Designing a minibinder against SHOC-2

An exposed β-strand edge beside a patch of hydrophobic side chains poses a twofold chemical problem. A binder must offer hydrogen-bonding partners to the backbone while fitting its own side chains against the neighboring nonpolar surface. Here the site belongs to the leucine-rich repeat protein SHOC-2, and the binder is a 64-residue miniprotein. All structures and outcomes described are computed predictions, and none has been checked by experiment.

Target sequence: MSFVPKEIQLLTNLMALYLDTNDLGEIPPEIGTLKNLRRLTLSNNSLQFLPAELAKLQNLQSLHLANNGFSTFPVVICQLLNLTFLDVSDNRIETIPPTIKQLRKLQTLLMMLNCIKVLPEEFCCLTKLSCLWLGNNELQELPVEFGNLIMLDWGYNYCSYNLEGNPLQRPPIEVCSGGPKDIKEYFSSFY

Starting binder sequence: MSKFTVSRDTEDGRLFIYSNEEAAREGAPLISIDENGDMVAFSNDVSDEEWAEALRLAAELLSE

Structure prediction before any mutation:
Amino acid sequence: MSFVPKEIQLLTNLMALYLDTNDLGEIPPEIGTLKNLRRLTLSNNSLQFLPAELAKLQNLQSLHLANNGFSTFPVVICQLLNLTFLDVSDNRIETIPPTIKQLRKLQTLLMMLNCIKVLPEEFCCLTKLSCLWLGNNELQELPVEFGNLIMLDWGYNYCSYNLEGNPLQRPPIEVCSGGPKDIKEYFSSFY
Amino acid sequence: MSKFTVSRDTEDGRLFIYSNEEAAREGAPLISIDENGDMVAFSNDVSDEEWAEALRLAAELLSE
């Protein structure tokens, strides 16, 4: 299947739609008619863009976009205000938009294996994050308020936090592995 | 000629739509969907028109 037919709109009661590994290049605007959708999985496709109509999925809680062709973070995702889970790992994303702060319910964010060089300060508004995977990106520094993400578990409980494979200088990786408190103390030492 | 084979799992009632009886014997569905509205689309080498027909059939079966 190279695209999703518009007839998807006929299945108005869908709550979960699994479209992983279908060689999809695009998603039709009719996806926005599936207003009951809570989970949408699109991993292992060839997507580079998402339709603006995705924003109509106001009940969406889980979105899976791993292993696609995104070079730009799809900003429409930031309008999905009930999202608790987002996976955009294994893409080519370079920047995260400041509107990411709108995802106030986000608990899990997986962004491993991208090309991210910087996180916006607005990222620190995601105070409900309890699982954050940022491994294998191009981060040299973290935002100064990153230590406010106090729900992240920095121990070796692997459900919580990964920054391995980044060229971190500020803070150095050893400070980052010490947790939100150590990161906060690091940045406070500059005053 | 888009005669689909349809089966329903006796344990959980999940509906399966196959391109034909051979695909059903091989366990190669196009679509599975349950009463909770959970749908899986499986990758197969079928035309976009066959996909559209399968979605229309799914919609008809669920409206009953």
């Amino acid at each position: 299947m190279s695209f999703v037919p518009k007839e998807i709109q006929l299945l108005t009661n869908l709550m979960a739609l699994y479209l992983d590994t279908n060689d999809l290049g695009e998603i039709p605007p009719e996806i926005g008619t599936l207003k009951n959708l809570r989970r949408l999985t699109l991993s292992n496709n060839s997507l580079q863009f998402l339709p603006a109509e995705l924003a109509k999925l106001q009940n969406l809680q889980s979105l899976h976009l791993a292993n696609n062709g995104f070079s730009t973070f799809p900003v429409v995702i930031c309008q999905l205000l009930n999202l608790t889970f987002l996976d955009v790992s294994d893409n080519r994303i370079e920047t995260i938009p400041p509107t990411i702060k709108q995802l106030r319910k986000l608990q899990t964010l997986l962004m491993m294996l991208n090309c991210i060089k910087v996180l916006p300060e607005e990222f620190c508004c995601l105070t409900k994050l309890s699982c954050l995977w940022l491994g294998n990106n191009e981060l040299q520094e973290l935002p100064v308020e990153f230590g406010n993400l106090i729900m992240l578990d920095w121990g070796y409980n692997y459900c919580s936090y990964n920054l391995e494979g980044n060229p971190l200088q500020r803070p150095p990786i050893e400070v980052c592995s010490g947790g939100p408190k150590d990161i906060k103390e690091y940045f406070s030492s500059f005053y | 000629m888009s005669k689909f084979t349809v089966s329903r799992d006796t344990e959980d009632g999940r509906l399966f739509i196959y391109s034909n009886e051979e695909a059903a014997r091989e366990g190669a569905p196009l679509i599975s969907i349950d009463e909770n509205g959970d749908m899986v689309a499986f990758s197969n080498d079928v035309s976009d028109e066959e996909w559209a027909e399968a979605l229309r059939l799914a919609a008809e079966l669920l409206s009953e």

In the starting model, the binder's fourth strand runs along the target's strand, with binder G37, M39 and A41 forming backbone hydrogen bonds to target M15, A16 and Y18. The binder's second helix lies across target M1, F3, P5, E7, I8 and L10. Every mutation is made in the binder, and each variant is compared with the template, meaning the best design so far.

1. A52F is predicted to destabilize the complex. The original alanine, on the second helix, rests against target P5 and E7, whereas the phenylalanine variant cannot be placed reliably on the target. A likely explanation is that a space suited to a methyl group cannot take an aromatic ring. The starting design remains the template.

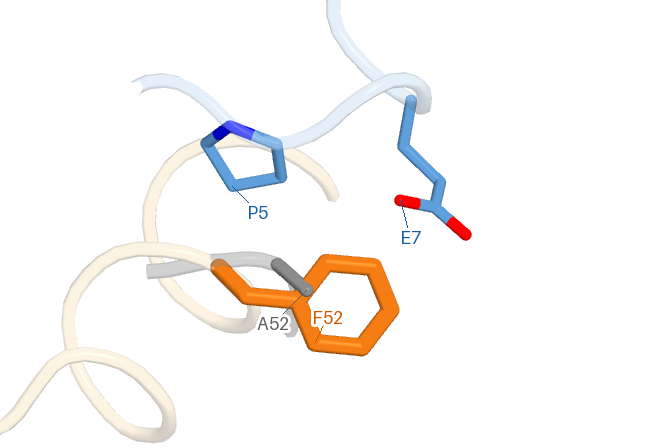
A52F beside target P5 and E7, with the old side chain in gray, the new one in orange and the target residues in blue. Dashes in these pictures mark polar contacts in a single prediction; the discussion ignores those that don't recur across predictions.

2. With W51L, predicted binding is essentially unchanged. Leucine at this helix position touches target M1 and P5, just as tryptophan does. These nonpolar partners appear to be served about equally by a smaller aliphatic group and by an indole ring. The template keeps W51.

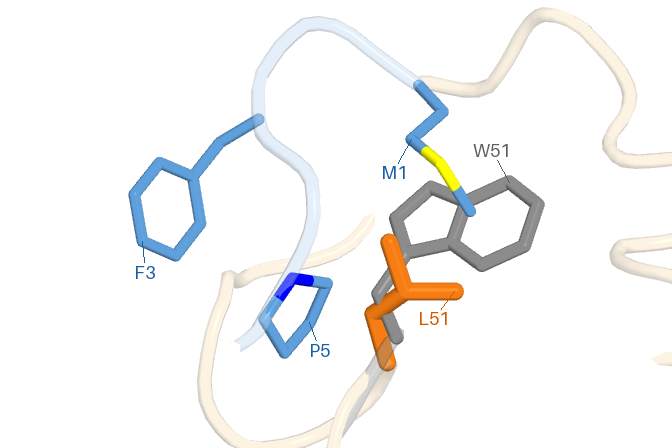
W51L with target M1, F3 and P5.

3. A52M scores below the template and is set aside. No dependable binding geometry emerges once methionine replaces the alanine facing target P5 and E7. Methionine is flexible where phenylalanine is rigid, so their shared outcome suggests that the difficulty is side-chain volume.

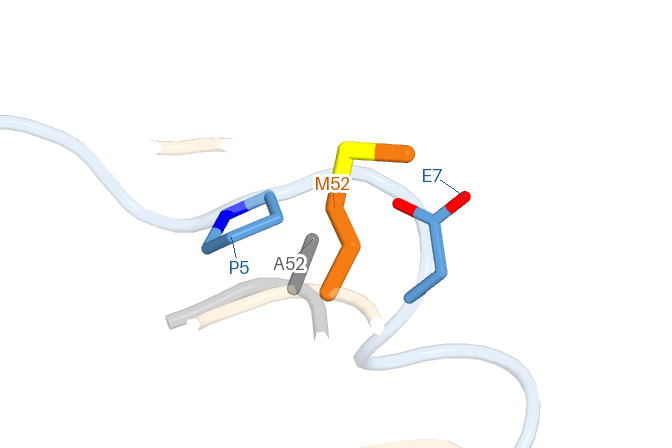
A52M next to target P5 and E7.

4. V40L leaves predicted affinity about where it was. On the fourth strand, both valine and leucine lie against the ring of target Y18. The extra carbon finds no new partner, which may be why it brings no benefit, and valine stays.

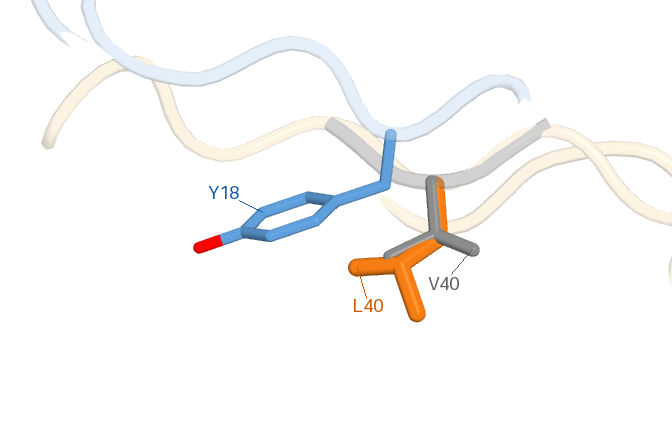
V40L alongside target Y18.

5. R56K scores about level with the template. Arginine on the second helix packs against target E7 and forms a salt bridge with it. Lysine keeps the packing and reaches target L10 but lacks the salt bridge, while binder I33 gains contact with target L11. Either the new packing offsets the loss or the ion pair contributes little. R56 is retained.

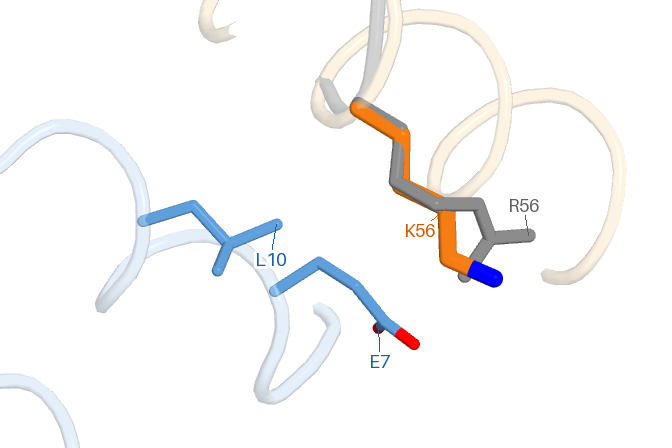
R56K with target E7 and L10.

6. Predicted binding is reduced by L55K. Leucine projects from the second helix onto target P5, E7 and I8, and the lysine variant has no trustworthy bound arrangement. Although target E7 might seem a good partner for an amine, its neighbors are nonpolar, and burying a charge among them is probably costly. The mutation is dropped.

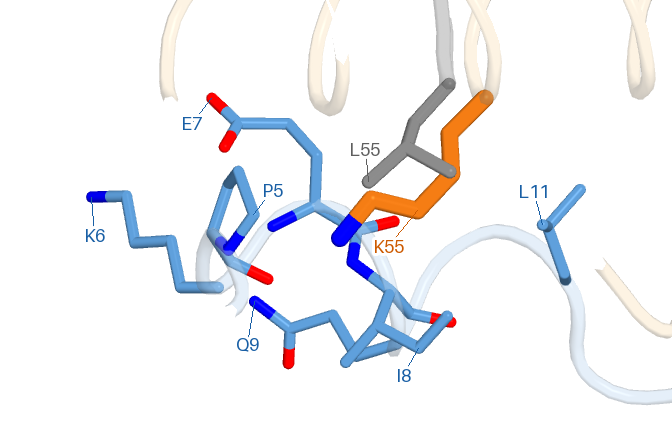
L55K laid onto the template's pose, near target P5, K6, E7, I8, Q9 and L11.

7. L55H is expected to reduce affinity. The model gives no reliable picture of what replaces leucine's contacts with target P5, E7 and I8. Histidine is often neutral but still polar, and its flat ring differs from leucine in shape, so a full charge may not be needed to upset this patch. Leucine stays.

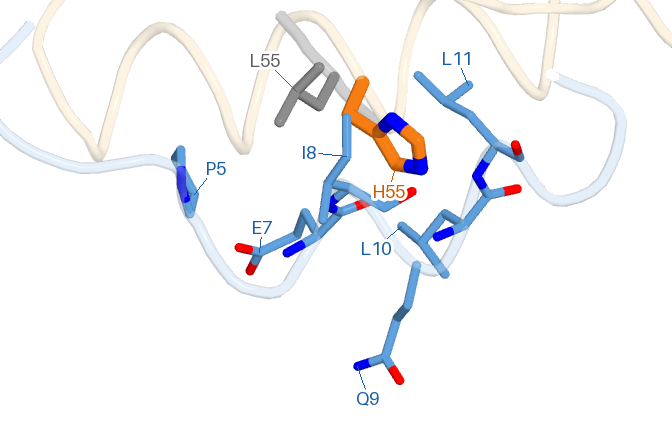
L55H superimposed on the template's pose, with target P5 and E7 through L11.

8. N44Q makes no appreciable difference to predicted binding. This binder loop residue only grazes target M1, whether it is asparagine or glutamine. Lengthening an amide side chain at the fringe of the interface apparently alters little, and the starting design is still the template.

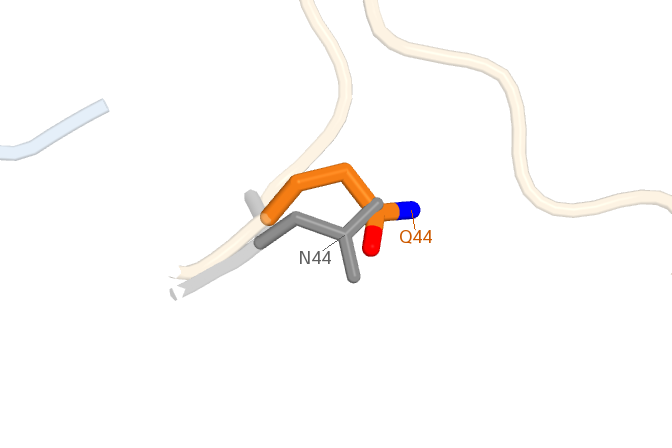
N44Q, with no target residue near enough to be drawn.

9. D38E is predicted to stabilize the complex. Both acids sit on the fourth strand and pack against target A16, so the contacts do not explain the gain. Glutamate's additional methylene might improve packing or give the carboxylate more freedom to reach water. The D38E variant becomes the template.

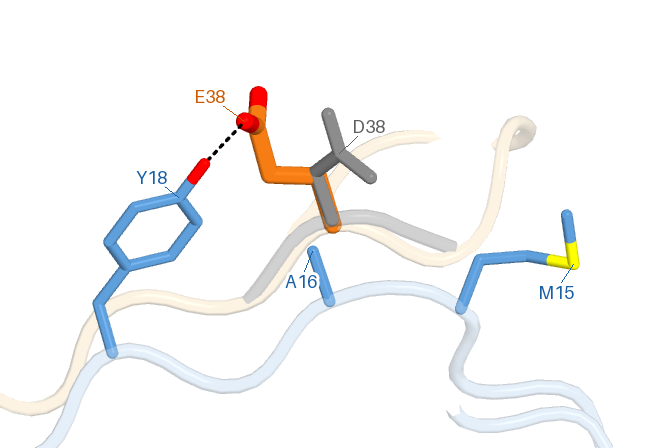
D38E with target M15, A16 and Y18.

10. For A59I, predicted binding is effectively unchanged. Alanine on the second helix touches target L10, and isoleucine extends to target E7 and L11 as well. Binder I33 also meets target L11, and binder D48 gains hydrogen bonds to target S2. However, binder M39, A52 and L55 lose contact with target L11, E7 and I8, respectively. The larger side chain seems to redistribute the packing without a net gain, so A59 is kept.

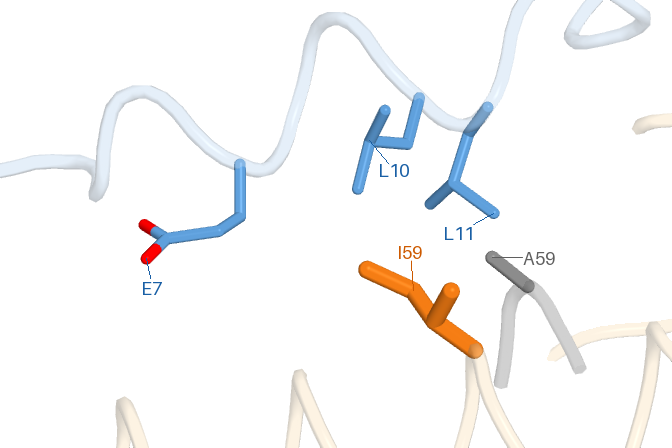
A59I among target E7, L10 and L11.

11. D48R is expected to enhance affinity. This helix position lies against target F3 before and after the mutation, and no new contact accounts for the result. Arginine may suit an aromatic neighbor better than a short, strongly hydrated carboxylate does, or removing the negative charge may itself help. The template now carries D38E+D48R.

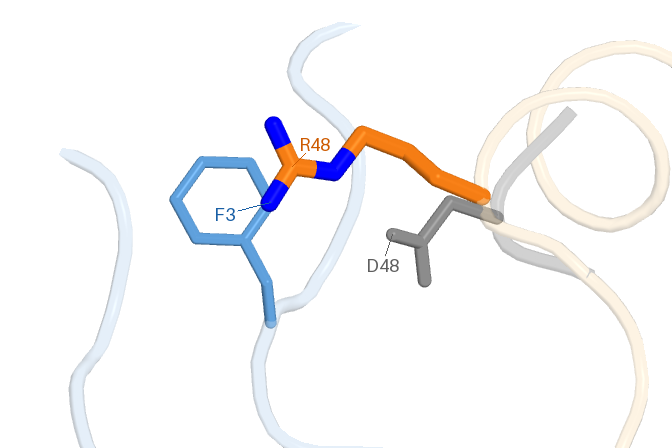
D48R beside target F3.

12. L55D scores far below the template and is discarded. With aspartate in place of the leucine that covers target P5, E7 and I8, the binder's position becomes uncertain. Aspartate offers little nonpolar surface and is costly to strip of water. Together with the lysine and histidine variants, it points to a need for hydrophobic packing here.

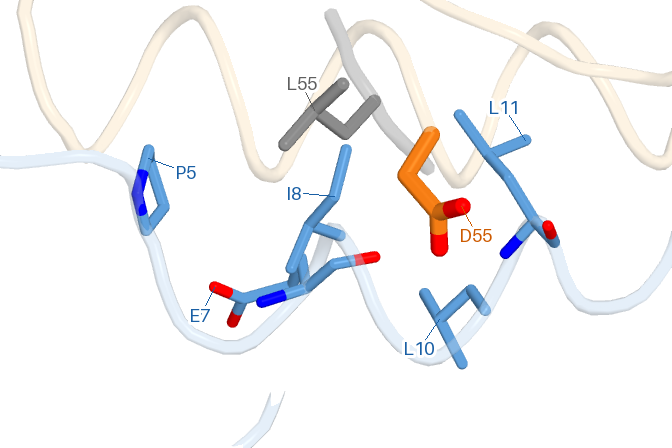
L55D laid onto the template's pose, with target P5, E7, I8, L10 and L11.

13. A58D is predicted to destabilize the complex severely. The alanine, on the second helix, makes only glancing contact with target L11, yet the variant yields no credible docked structure. So marginal a contact hardly explains the loss. A carboxylate may be poorly tolerated beside the hydrophobic patch, or it may disturb the binder's own helix. The template keeps A58.

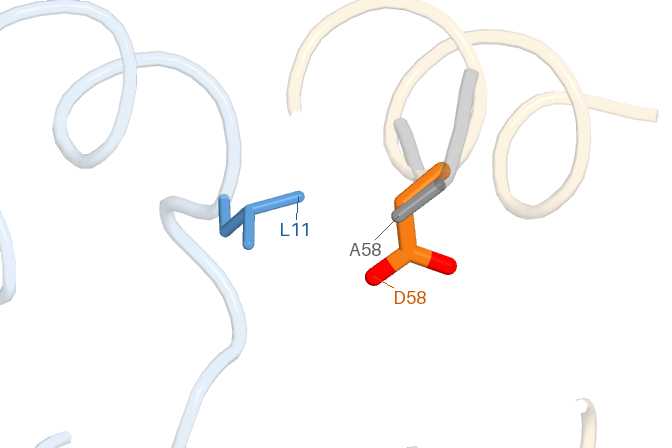
A58D near target L11.

14. V40W has little effect on predicted affinity. Tryptophan leans on target Y18 as valine does, and binder E38 gains a hydrogen bond to the same tyrosine. Since valine, leucine and tryptophan each give comparable results, this strand position appears to have room for bulk without rewarding it. The mutation is not carried forward.

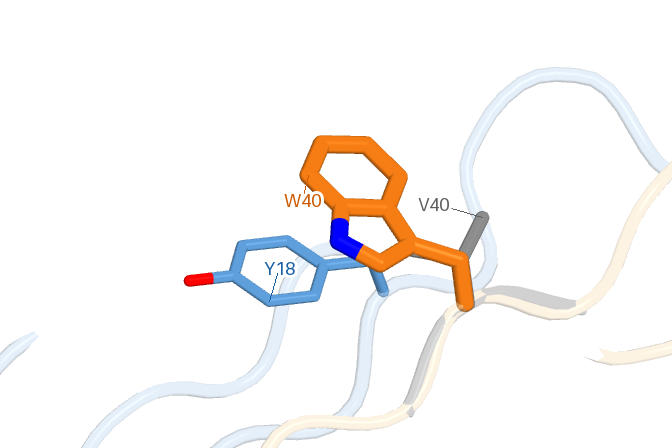
V40W next to target Y18.

15. With M39T, predicted binding is greatly reduced. Methionine reaches from the fourth strand to target I8, L11, L14 and L17, while its backbone pairs with target A16 and Y18. The threonine variant cannot be positioned with any certainty. Its short, polar, β-branched side chain probably fails to fill this hydrophobic cluster, and methionine is retained.

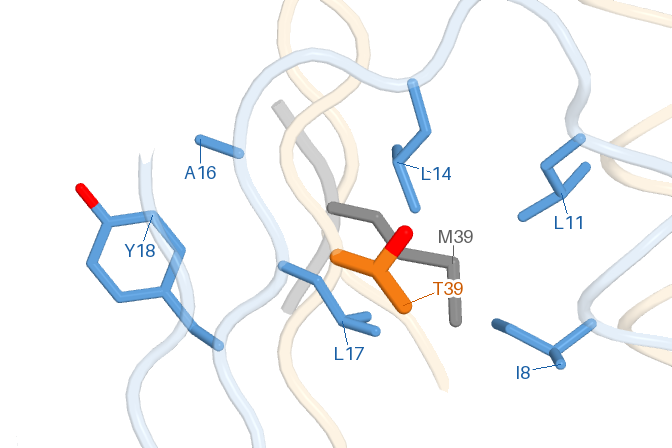
M39T with target I8, L11, L14, A16, L17 and Y18.

16. R48I scores on a par with the template. Isoleucine preserves the contact with target F3 and adds one with target P5. Because an uncharged residue does about as well as arginine, the earlier gain at this position may owe more to losing aspartate than to acquiring a positive charge. R48 stays.

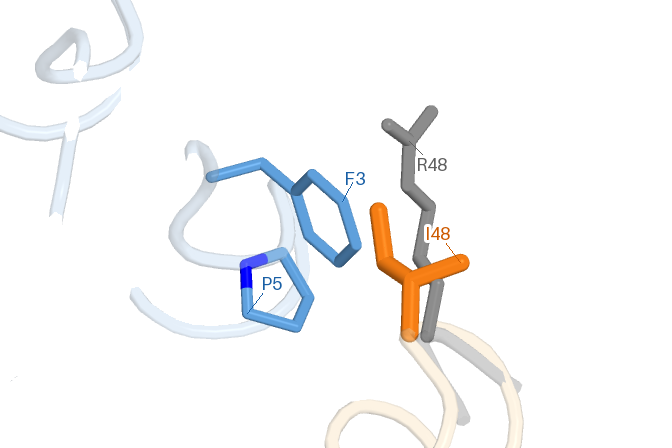
R48I beside target F3 and P5.

17. Predicted binding is improved by A41I. Alanine on the fourth strand engages the target through its backbone, hydrogen bonding to target Y18 and N22. Isoleucine keeps those bonds and adds packing against target M1 and L19. Elsewhere, binder A59 gains contact with target L11, while binder I33 parts from target L14 and binder M39 from target I8. The newly covered nonpolar surface plausibly outweighs these losses, and the template becomes D38E+A41I+D48R.

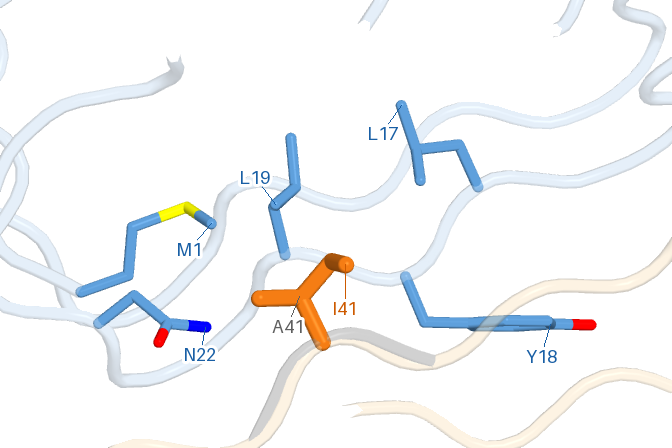
A41I with target M1, L17, Y18, L19 and N22.

18. M39I is expected to reduce affinity sharply. Like methionine, isoleucine touches target L11, L14 and L17 and maintains the backbone pairing, so the local contacts do not explain the drop. Farther away, binder W51 loses target P5 and binder A59 loses target L11. Isoleucine shares threonine's β-branching and shorter reach, which suggests that shape matters here and that a poor fit can shift the helix. The mutation is rejected.

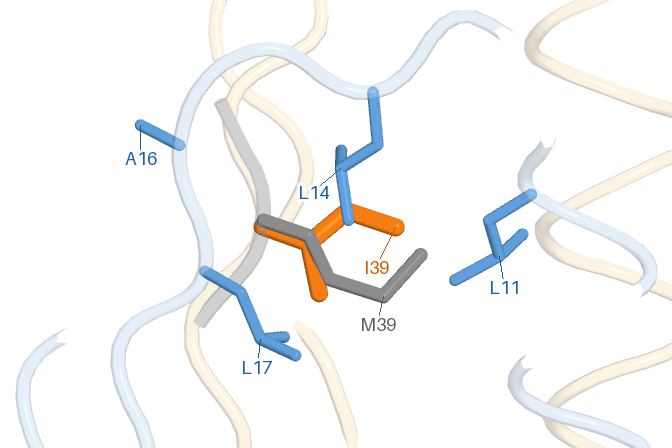
M39I among target L11, L14, A16 and L17.

The best design overall is D38E+A41I+D48R. It scores far above the starting design, and its interface is modelled with confidence.

Final binder sequence: MSKFTVSRDTEDGRLFIYSNEEAAREGAPLISIDENGEMVIFSNDVSREEWAEALRLAAELLSE

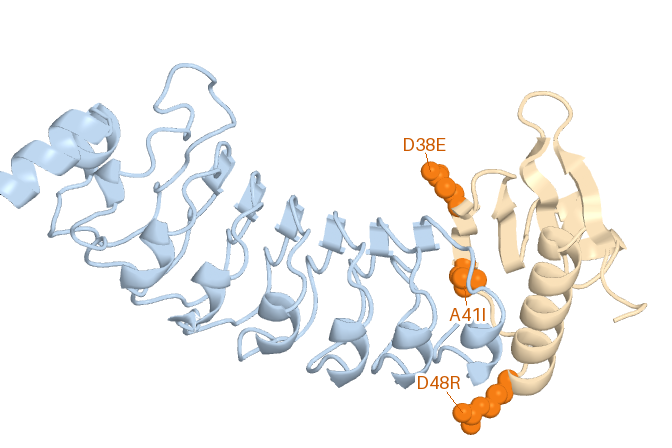
The whole final complex, with the target in pale blue, the binder in pale orange and the side chains of D38E, A41I and D48R as orange spheres.

The predictions favor a binder that pairs a strand with this target's edge, through the backbone of binder positions 37, 39 and 41, and covers the adjoining hydrophobic surface with a helix. On the strand, they favor a long, unbranched methionine at 39 for the target's leucine cluster, isoleucine over alanine at 41 to reach target M1 and L19, and glutamate over aspartate at 38. On the helix, they favor leucine at 55, a small alanine at 52, and arginine or isoleucine at 48, facing target F3.

Binder positions 40, 44, 51, 56 and 59 accept the substitutions tried with little change in predicted binding. The changes to avoid, according to the models, are bulk at 52, polar or charged side chains at 55, aspartate at 58, and β-branched residues at 39, even one as hydrophobic as isoleucine.